A binder at this site has to grip a surface made largely of loops, where nonpolar methionine and proline side chains lie among backbone groups that can take hydrogen bonds. The target is a biotin-requiring enzyme from Arthrobacter, possibly a single domain of it, and the binder is a nanobody. All structures and outcomes here are computed predictions about the interface, not measurements.

Target sequence: MEILFPMMSGDPAEPGVLLEWRAPDGSAVAAYQVIAEVTVNKFDAEINTPVAGTLAWVVAEGDEVAQGAVIATIE

Starting nanobody: QLQLVESGGGLVQAGGSLRLSCTASGSVIMMGWFRQGPGKEREFVASIDWEDGSTVYVDSVKGRFTISRDNAKNTLYLQMNSLKSEDTAVYYCAAQTRLGGEIKSHWGKGTRVTVSS

In silico complex, binder last:
Amino acid sequence: MEILFPMMSGDPAEPGVLLEWRAPDGSAVAAYQVIAEVTVNKFDAEINTPVAGTLAWVVAEGDEVAQGAVIATIE
Amino acid sequence: QLQLVESGGGLVQAGGSLRLSCTASGSVIMMGWFRQGPGKEREFVASIDWEDGSTVYVDSVKGRFTISRDNAKNTLYLQMNSLKSEDTAVYYCAAQTRLGGEIKSHWGKGTRVTVSS
Repeated sequence: MEILFPMMSGDPAEPGVLLEWRAPDGSAVAAYQVIAEVTVNKFDAEINTPVAGTLAWVVAEGDEVAQGAVIATIE
Repeated sequence: QLQLVESGGGLVQAGGSLRLSCTASGSVIMMGWFRQGPGKEREFVASIDWEDGSTVYVDSVKGRFTISRDNAKNTLYLQMNSLKSEDTAVYYCAAQTRLGGEIKSHWGKGTRVTVSS
């Protein structure tokens, strides 16, 4: 399952940033567990996984990320 | 071309409620609501991941607004409760599509919400 960077600013073409991973790459995560924090234009959000599984990071902390881009997978 | 058709705007008293709808003509990965008040920049209100239903809200609407979707009708909703005068704006439906790895954004024409005291 792909986890997307949410749409969260008035300009969807504006890139956001993955601020922090809250769970390690390759770790088991529970449904609704917070896995990351992201930001666009000083608006921060926590990202929850909708399902349990094995987390794989697609981007690194501090990476510039397009809104709607894949940031992680849960397998 | 993806088309977005909005409805549900109008005049409402403070403390009242409105429900906005937006129907998309094709496949989307993400949809959301944005608003632009008089003399202001367009601002984010709420979004929903089309596949998994996860949502994000701006703080000023948390507990008052609910974004939702009906995948069978390809329709986005915004239930707005406890409306305040500062919620007065043109509300825009937005969608993202992905084609060939490219993410594109699409906008509706907007629907006006006026909250009177």

Numbering runs sequentially along each chain and follows no antibody scheme. At the start, the binder's M30, F34, F44, S47, A94 and Q96 surround target M7. Its second binding loop, CDR2, reaches target M1 and P50, while CDR3 lies against target P12 and Q67 to A69. Each candidate is built on and compared with the baseline, the best design so far.

M31T, at the end of CDR1, lowers computed binding. M31 only grazes target M7, yet with threonine the complex cannot be modelled confidently. The methionine may support the nanobody's own fold, and it stays.

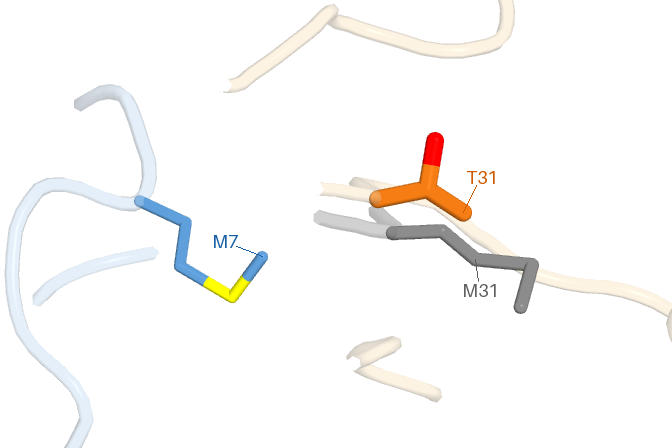
M31T near target M7, with the old side chain gray, the new one orange and target residues blue. Throughout, dashed lines are the polar contacts of just the one model drawn; the description keeps to bonds found in a majority of the models.

S105Y, in CDR3, is predicted to be advantageous and enters the baseline. Serine touches only target P12, whereas tyrosine also lies against M7 and G10 and hydrogen bonds to Q67 and the S9 backbone. Binder W107 trades target P12 for G10, F44 loses target S9, and Q96 loses its bond to the target Q67 backbone. A broad ring with a polar tip apparently suits this mixed surface well enough to outweigh those losses.

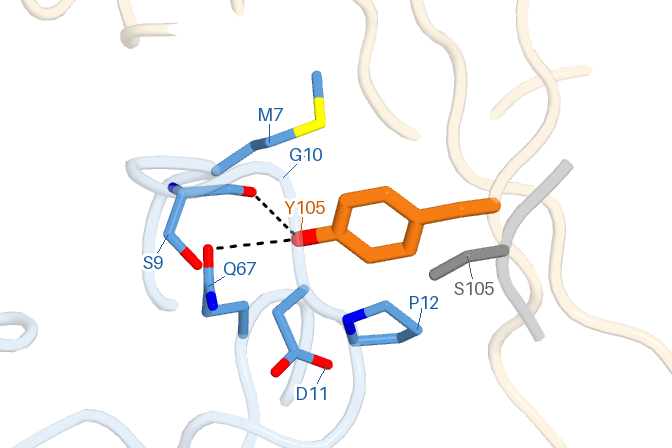
S105Y beside target M7, S9 to P12, and Q67.

The candidate with Q96H, early in CDR3, is expected to be a weaker binder. Histidine keeps glutamine's contact with target M7 and adds P12 and Q67, but binder Y105 loses its hydrogen bond to Q67. The ring may be intruding on a more useful neighbour.

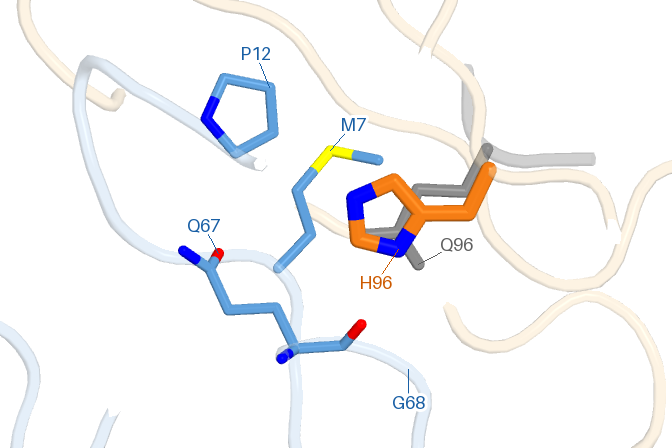
Q96H with target M7, P12, Q67 and G68.

With R98I, also in CDR3, computed binding drops sharply. Arginine hydrogen bonds to the backbone of target G68, and the isoleucine candidate has no reliable placement on the target. An isoleucine side chain cannot supply that bond, which is a plausible cause.

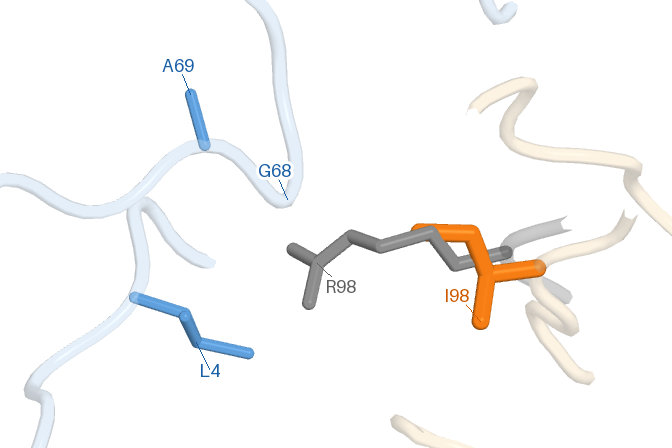
R98I near target L4, G68 and A69.

M31Q is predicted to be severely damaging. Glutamine, like methionine, hardly meets target M7, and binder I103 loses contact with target G68. These small differences do not explain so large an effect. Together with the threonine result, it suggests that a long nonpolar side chain is needed within the nanobody.

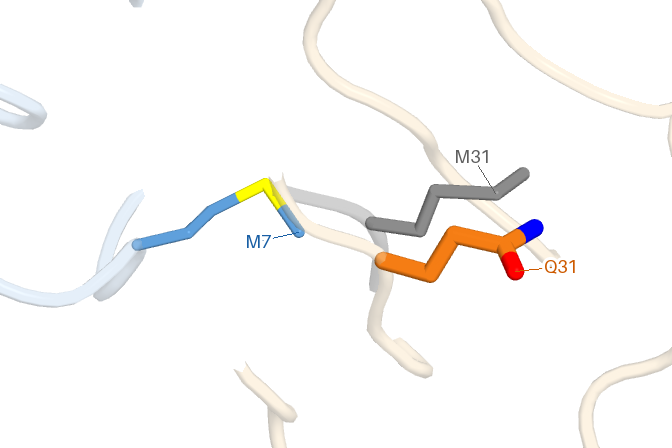
M31Q beside target M7.

Y105F removes the tyrosine hydroxyl, and computed binding goes down. Phenylalanine still touches target M7, P12 and Q67, but the G10 contact and the hydrogen bonds to S9 and Q67 disappear. The ring alone seems to do only part of the job, so tyrosine stays.

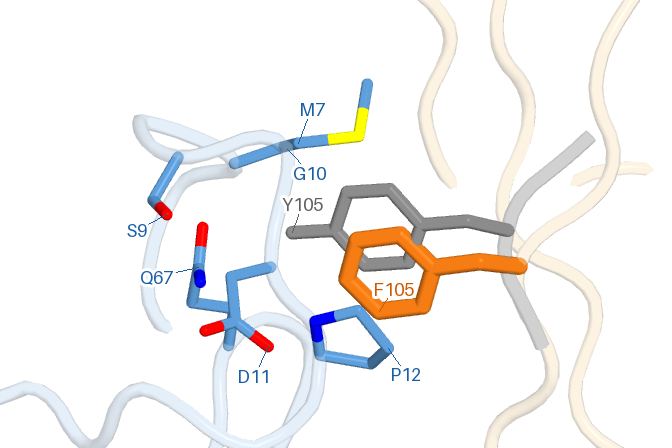
Y105F among target M7, S9 to P12, and Q67.

S54I, in CDR2, raises computed binding and is carried forward. Serine has no lasting contact with the target, while isoleucine rests on target I3 and P50. Covering these nonpolar side chains probably extends the water-excluding part of the interface.

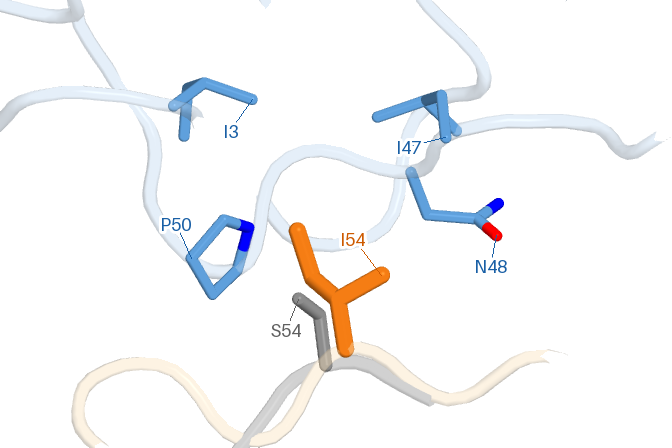
S54I facing target I3, I47, N48 and P50.

G32V, in the strand after CDR1, is predicted to be highly damaging. Glycine makes only marginal contact with target M7, and valine leaves no trustworthy model of the complex. There may be no room for a branched side chain so close to the residues that enclose M7.

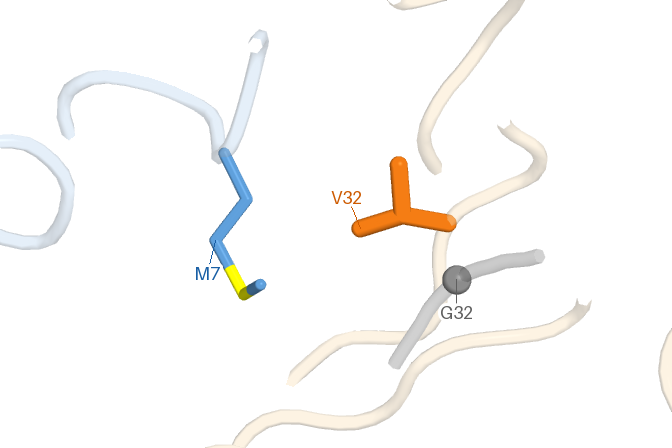
G32V next to target M7.

M30I, in CDR1, gives what is expected to be a stronger binder, and this becomes the baseline. Both side chains touch target L4, P6 and M7, so the contacts do not account for the gain. The less flexible isoleucine may fit the same nonpolar patch with less loss of freedom.

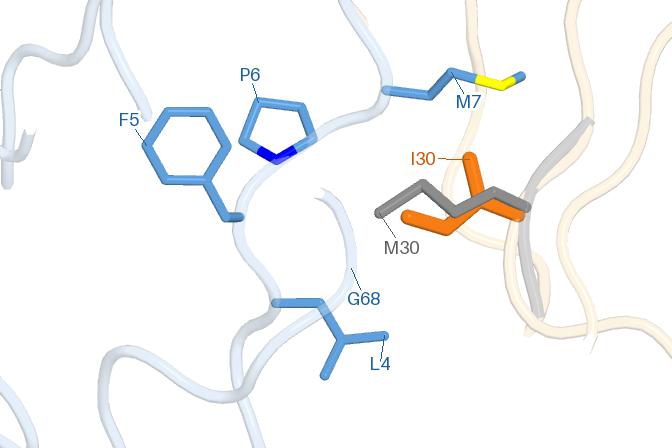
M30I against target L4 to M7 and G68.

Q96V sends computed binding steeply down. Glutamine lies against target M7, but with valine the binding arrangement becomes uncertain. Valine branches right next to the backbone, which might crowd or distort the base of CDR3.

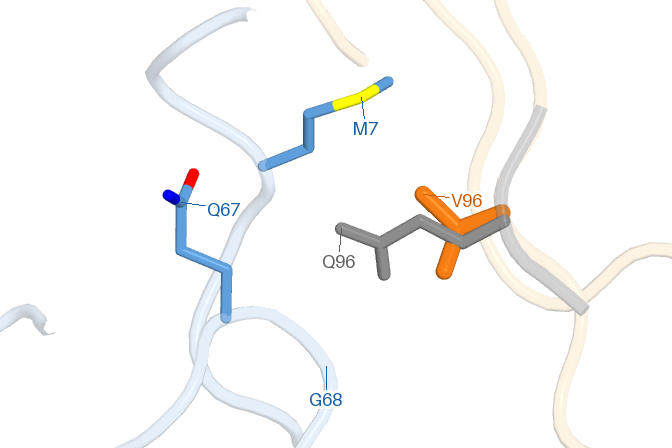
Q96V near target M7, Q67 and G68.

The Y105Q candidate is expected to be a much weaker binder. Glutamine retains target M7, P12 and the hydrogen bond to the S9 backbone, and binder A94 gains contact with M7, but the G10 contact and the bond to Q67 are gone. Read alongside serine and phenylalanine, this suggests that the position needs the ring and the hydroxyl together.

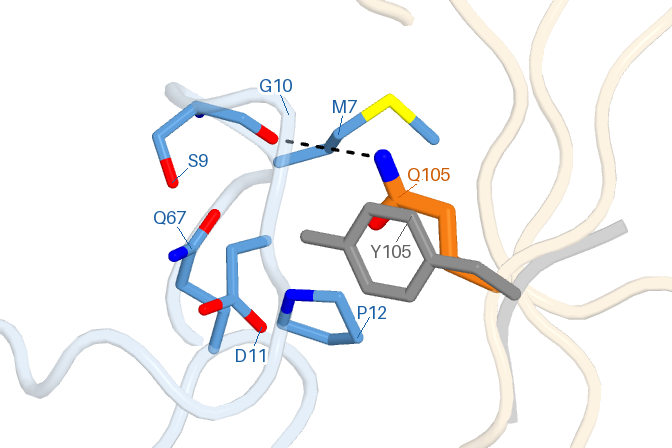
Y105Q with target M7, S9 to P12, and Q67.

For I30F, the prediction is heavy damage to binding. Phenylalanine keeps target L4, P6 and M7 and adds F5, while binder I103 comes away from target G68. The ring is probably too bulky for a space that accepts methionine and isoleucine, so touching more of the target need not mean fitting it better.

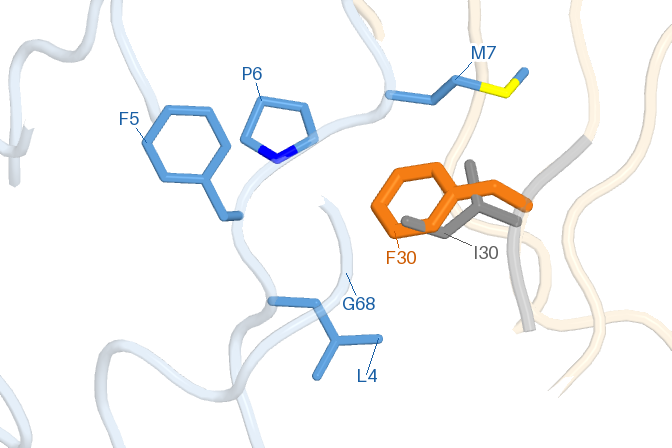
I30F alongside target L4 to M7 and G68.

D52S in CDR2 and Q96A in CDR3 come together, and computed binding goes up greatly. Both join the baseline. Serine keeps aspartate's contact with target P50 but not M1, and alanine largely withdraws from target M7. Elsewhere, binder D49 gains target L4, A94 gains M7, and Y105 gains D11. Smaller side chains may let the surfaces settle closer, and removing a charge beside nonpolar residues may help. Neither mutation is tested alone, so the credit cannot be divided.

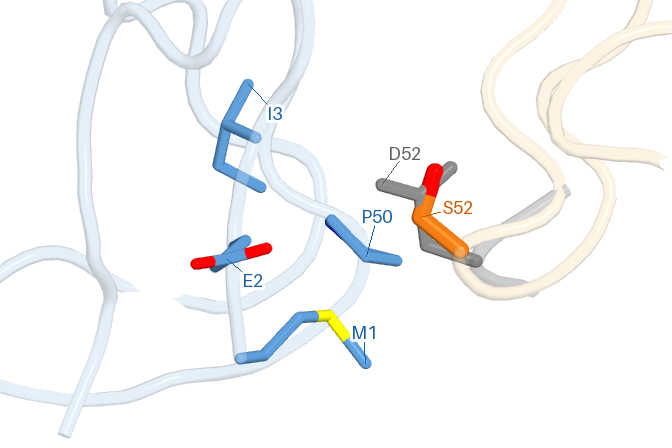
D52S near target M1, E2, I3 and P50.

S52L leaves computed binding essentially unchanged, and the baseline keeps serine. Leucine reaches target M1 as well as P50, while binder D49 loses target L4. The gain and loss may cancel at what appears to be a forgiving position.

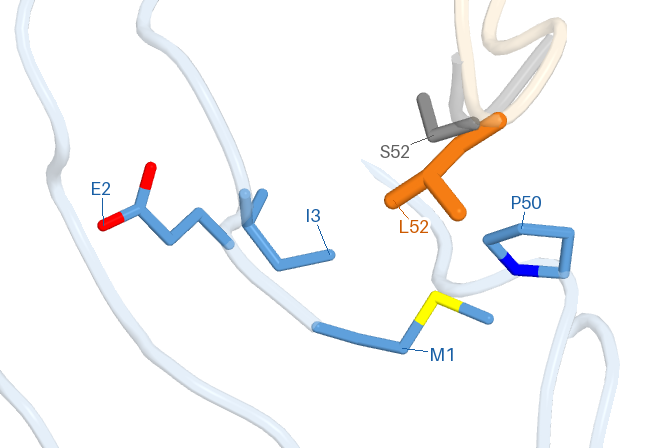
S52L beside target M1, E2, I3 and P50.

V56I, just past CDR2, is predicted to be tolerated with no real gain, so valine remains. Either residue contacts target P6, F43 and A45. Valine seems to cover this patch adequately already.

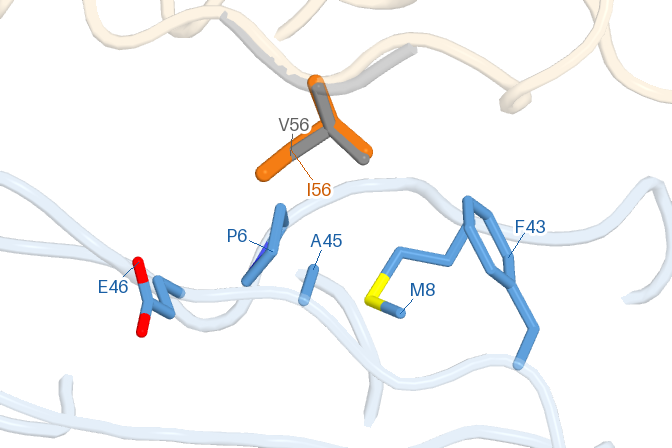
V56I with target P6, M8, F43, A45 and E46.

With I29P in CDR1, the nanobody is expected to be a weaker binder. Isoleucine touches target L4, whereas proline holds no consistent contact. Binder I103 picks up target P12, but D49, A94 and Y105 lose target L4, M7 and D11 respectively. Proline's constrained backbone may reshape the loop and shift the wider interface.

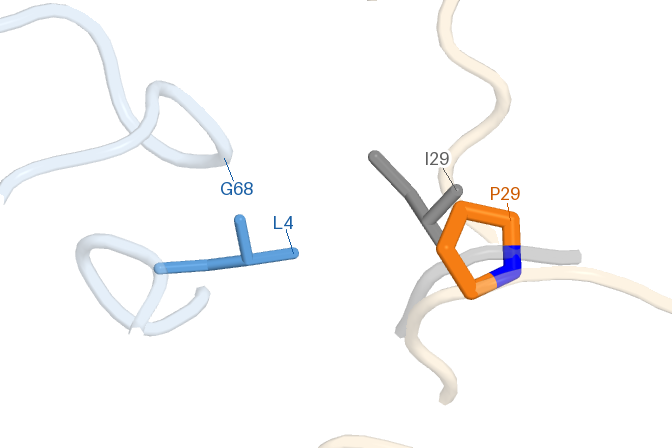
I29P near target L4 and G68.

A95G, at the base of CDR3, is predicted to be neutral and is not adopted. Alanine and glycine both only brush target M7, so the methyl group probably contributes little to the interface.

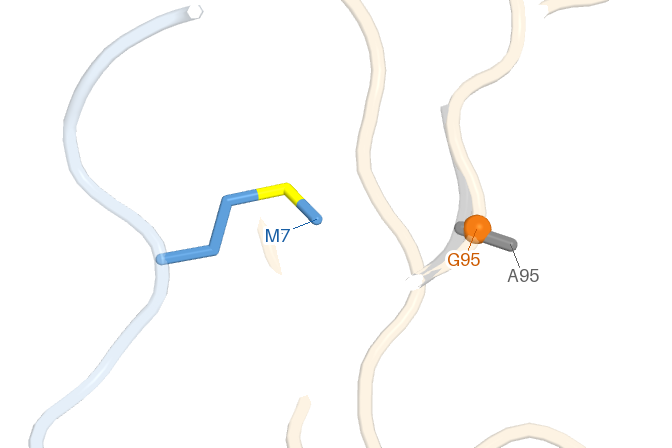
A95G beside target M7.

The best design of the series carries M30I, D52S, S54I, Q96A and S105Y. It is expected to be a far stronger binder than the start, and its interface is modelled with confidence.

Final nanobody: QLQLVESGGGLVQAGGSLRLSCTASGSVIIMGWFRQGPGKEREFVASIDWESGITVYVDSVKGRFTISRDNAKNTLYLQMNSLKSEDTAVYYCAAATRLGGEIKYHWGKGTRVTVSS

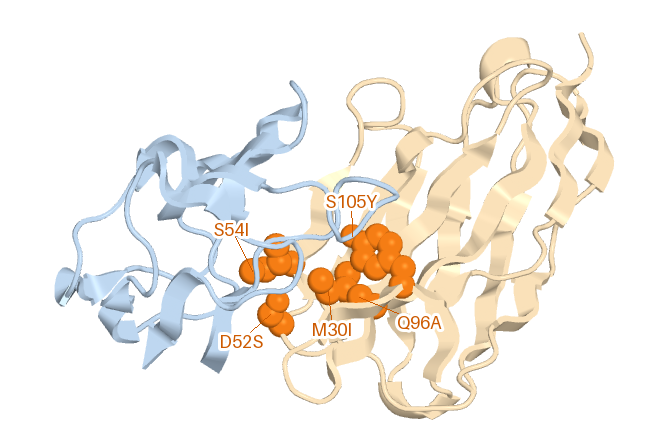
The whole final complex, with the target pale blue, the binder pale orange and side chains that differ from the start as orange spheres.

The predictions favor a binder that encloses target M7 in nonpolar and aromatic side chains, here I30, F34, F44, A94 and Y105, and pairs that enclosure with hydrogen bonds to the target backbone: S47 to M7, R98 to G68 and Y105 to S9. Of the residues tried, tyrosine is preferred at binder position 105, apparently for both its ring and its hydroxyl, and a compact aliphatic side chain is preferred at 30. Further aliphatic residues widen the interface, with I29 on target L4, I54 on target I3, N48 and P50, and valine or isoleucine at 56 on target P6, F43 and A45. An uncharged residue at 52 and alanine at 96 are favored as a pair.

In the binder, the predictions argue against proline at 29, phenylalanine at 30, histidine or valine at 96, and isoleucine in place of R98. They also favor leaving M31 and G32 alone, even though these residues scarcely meet the target.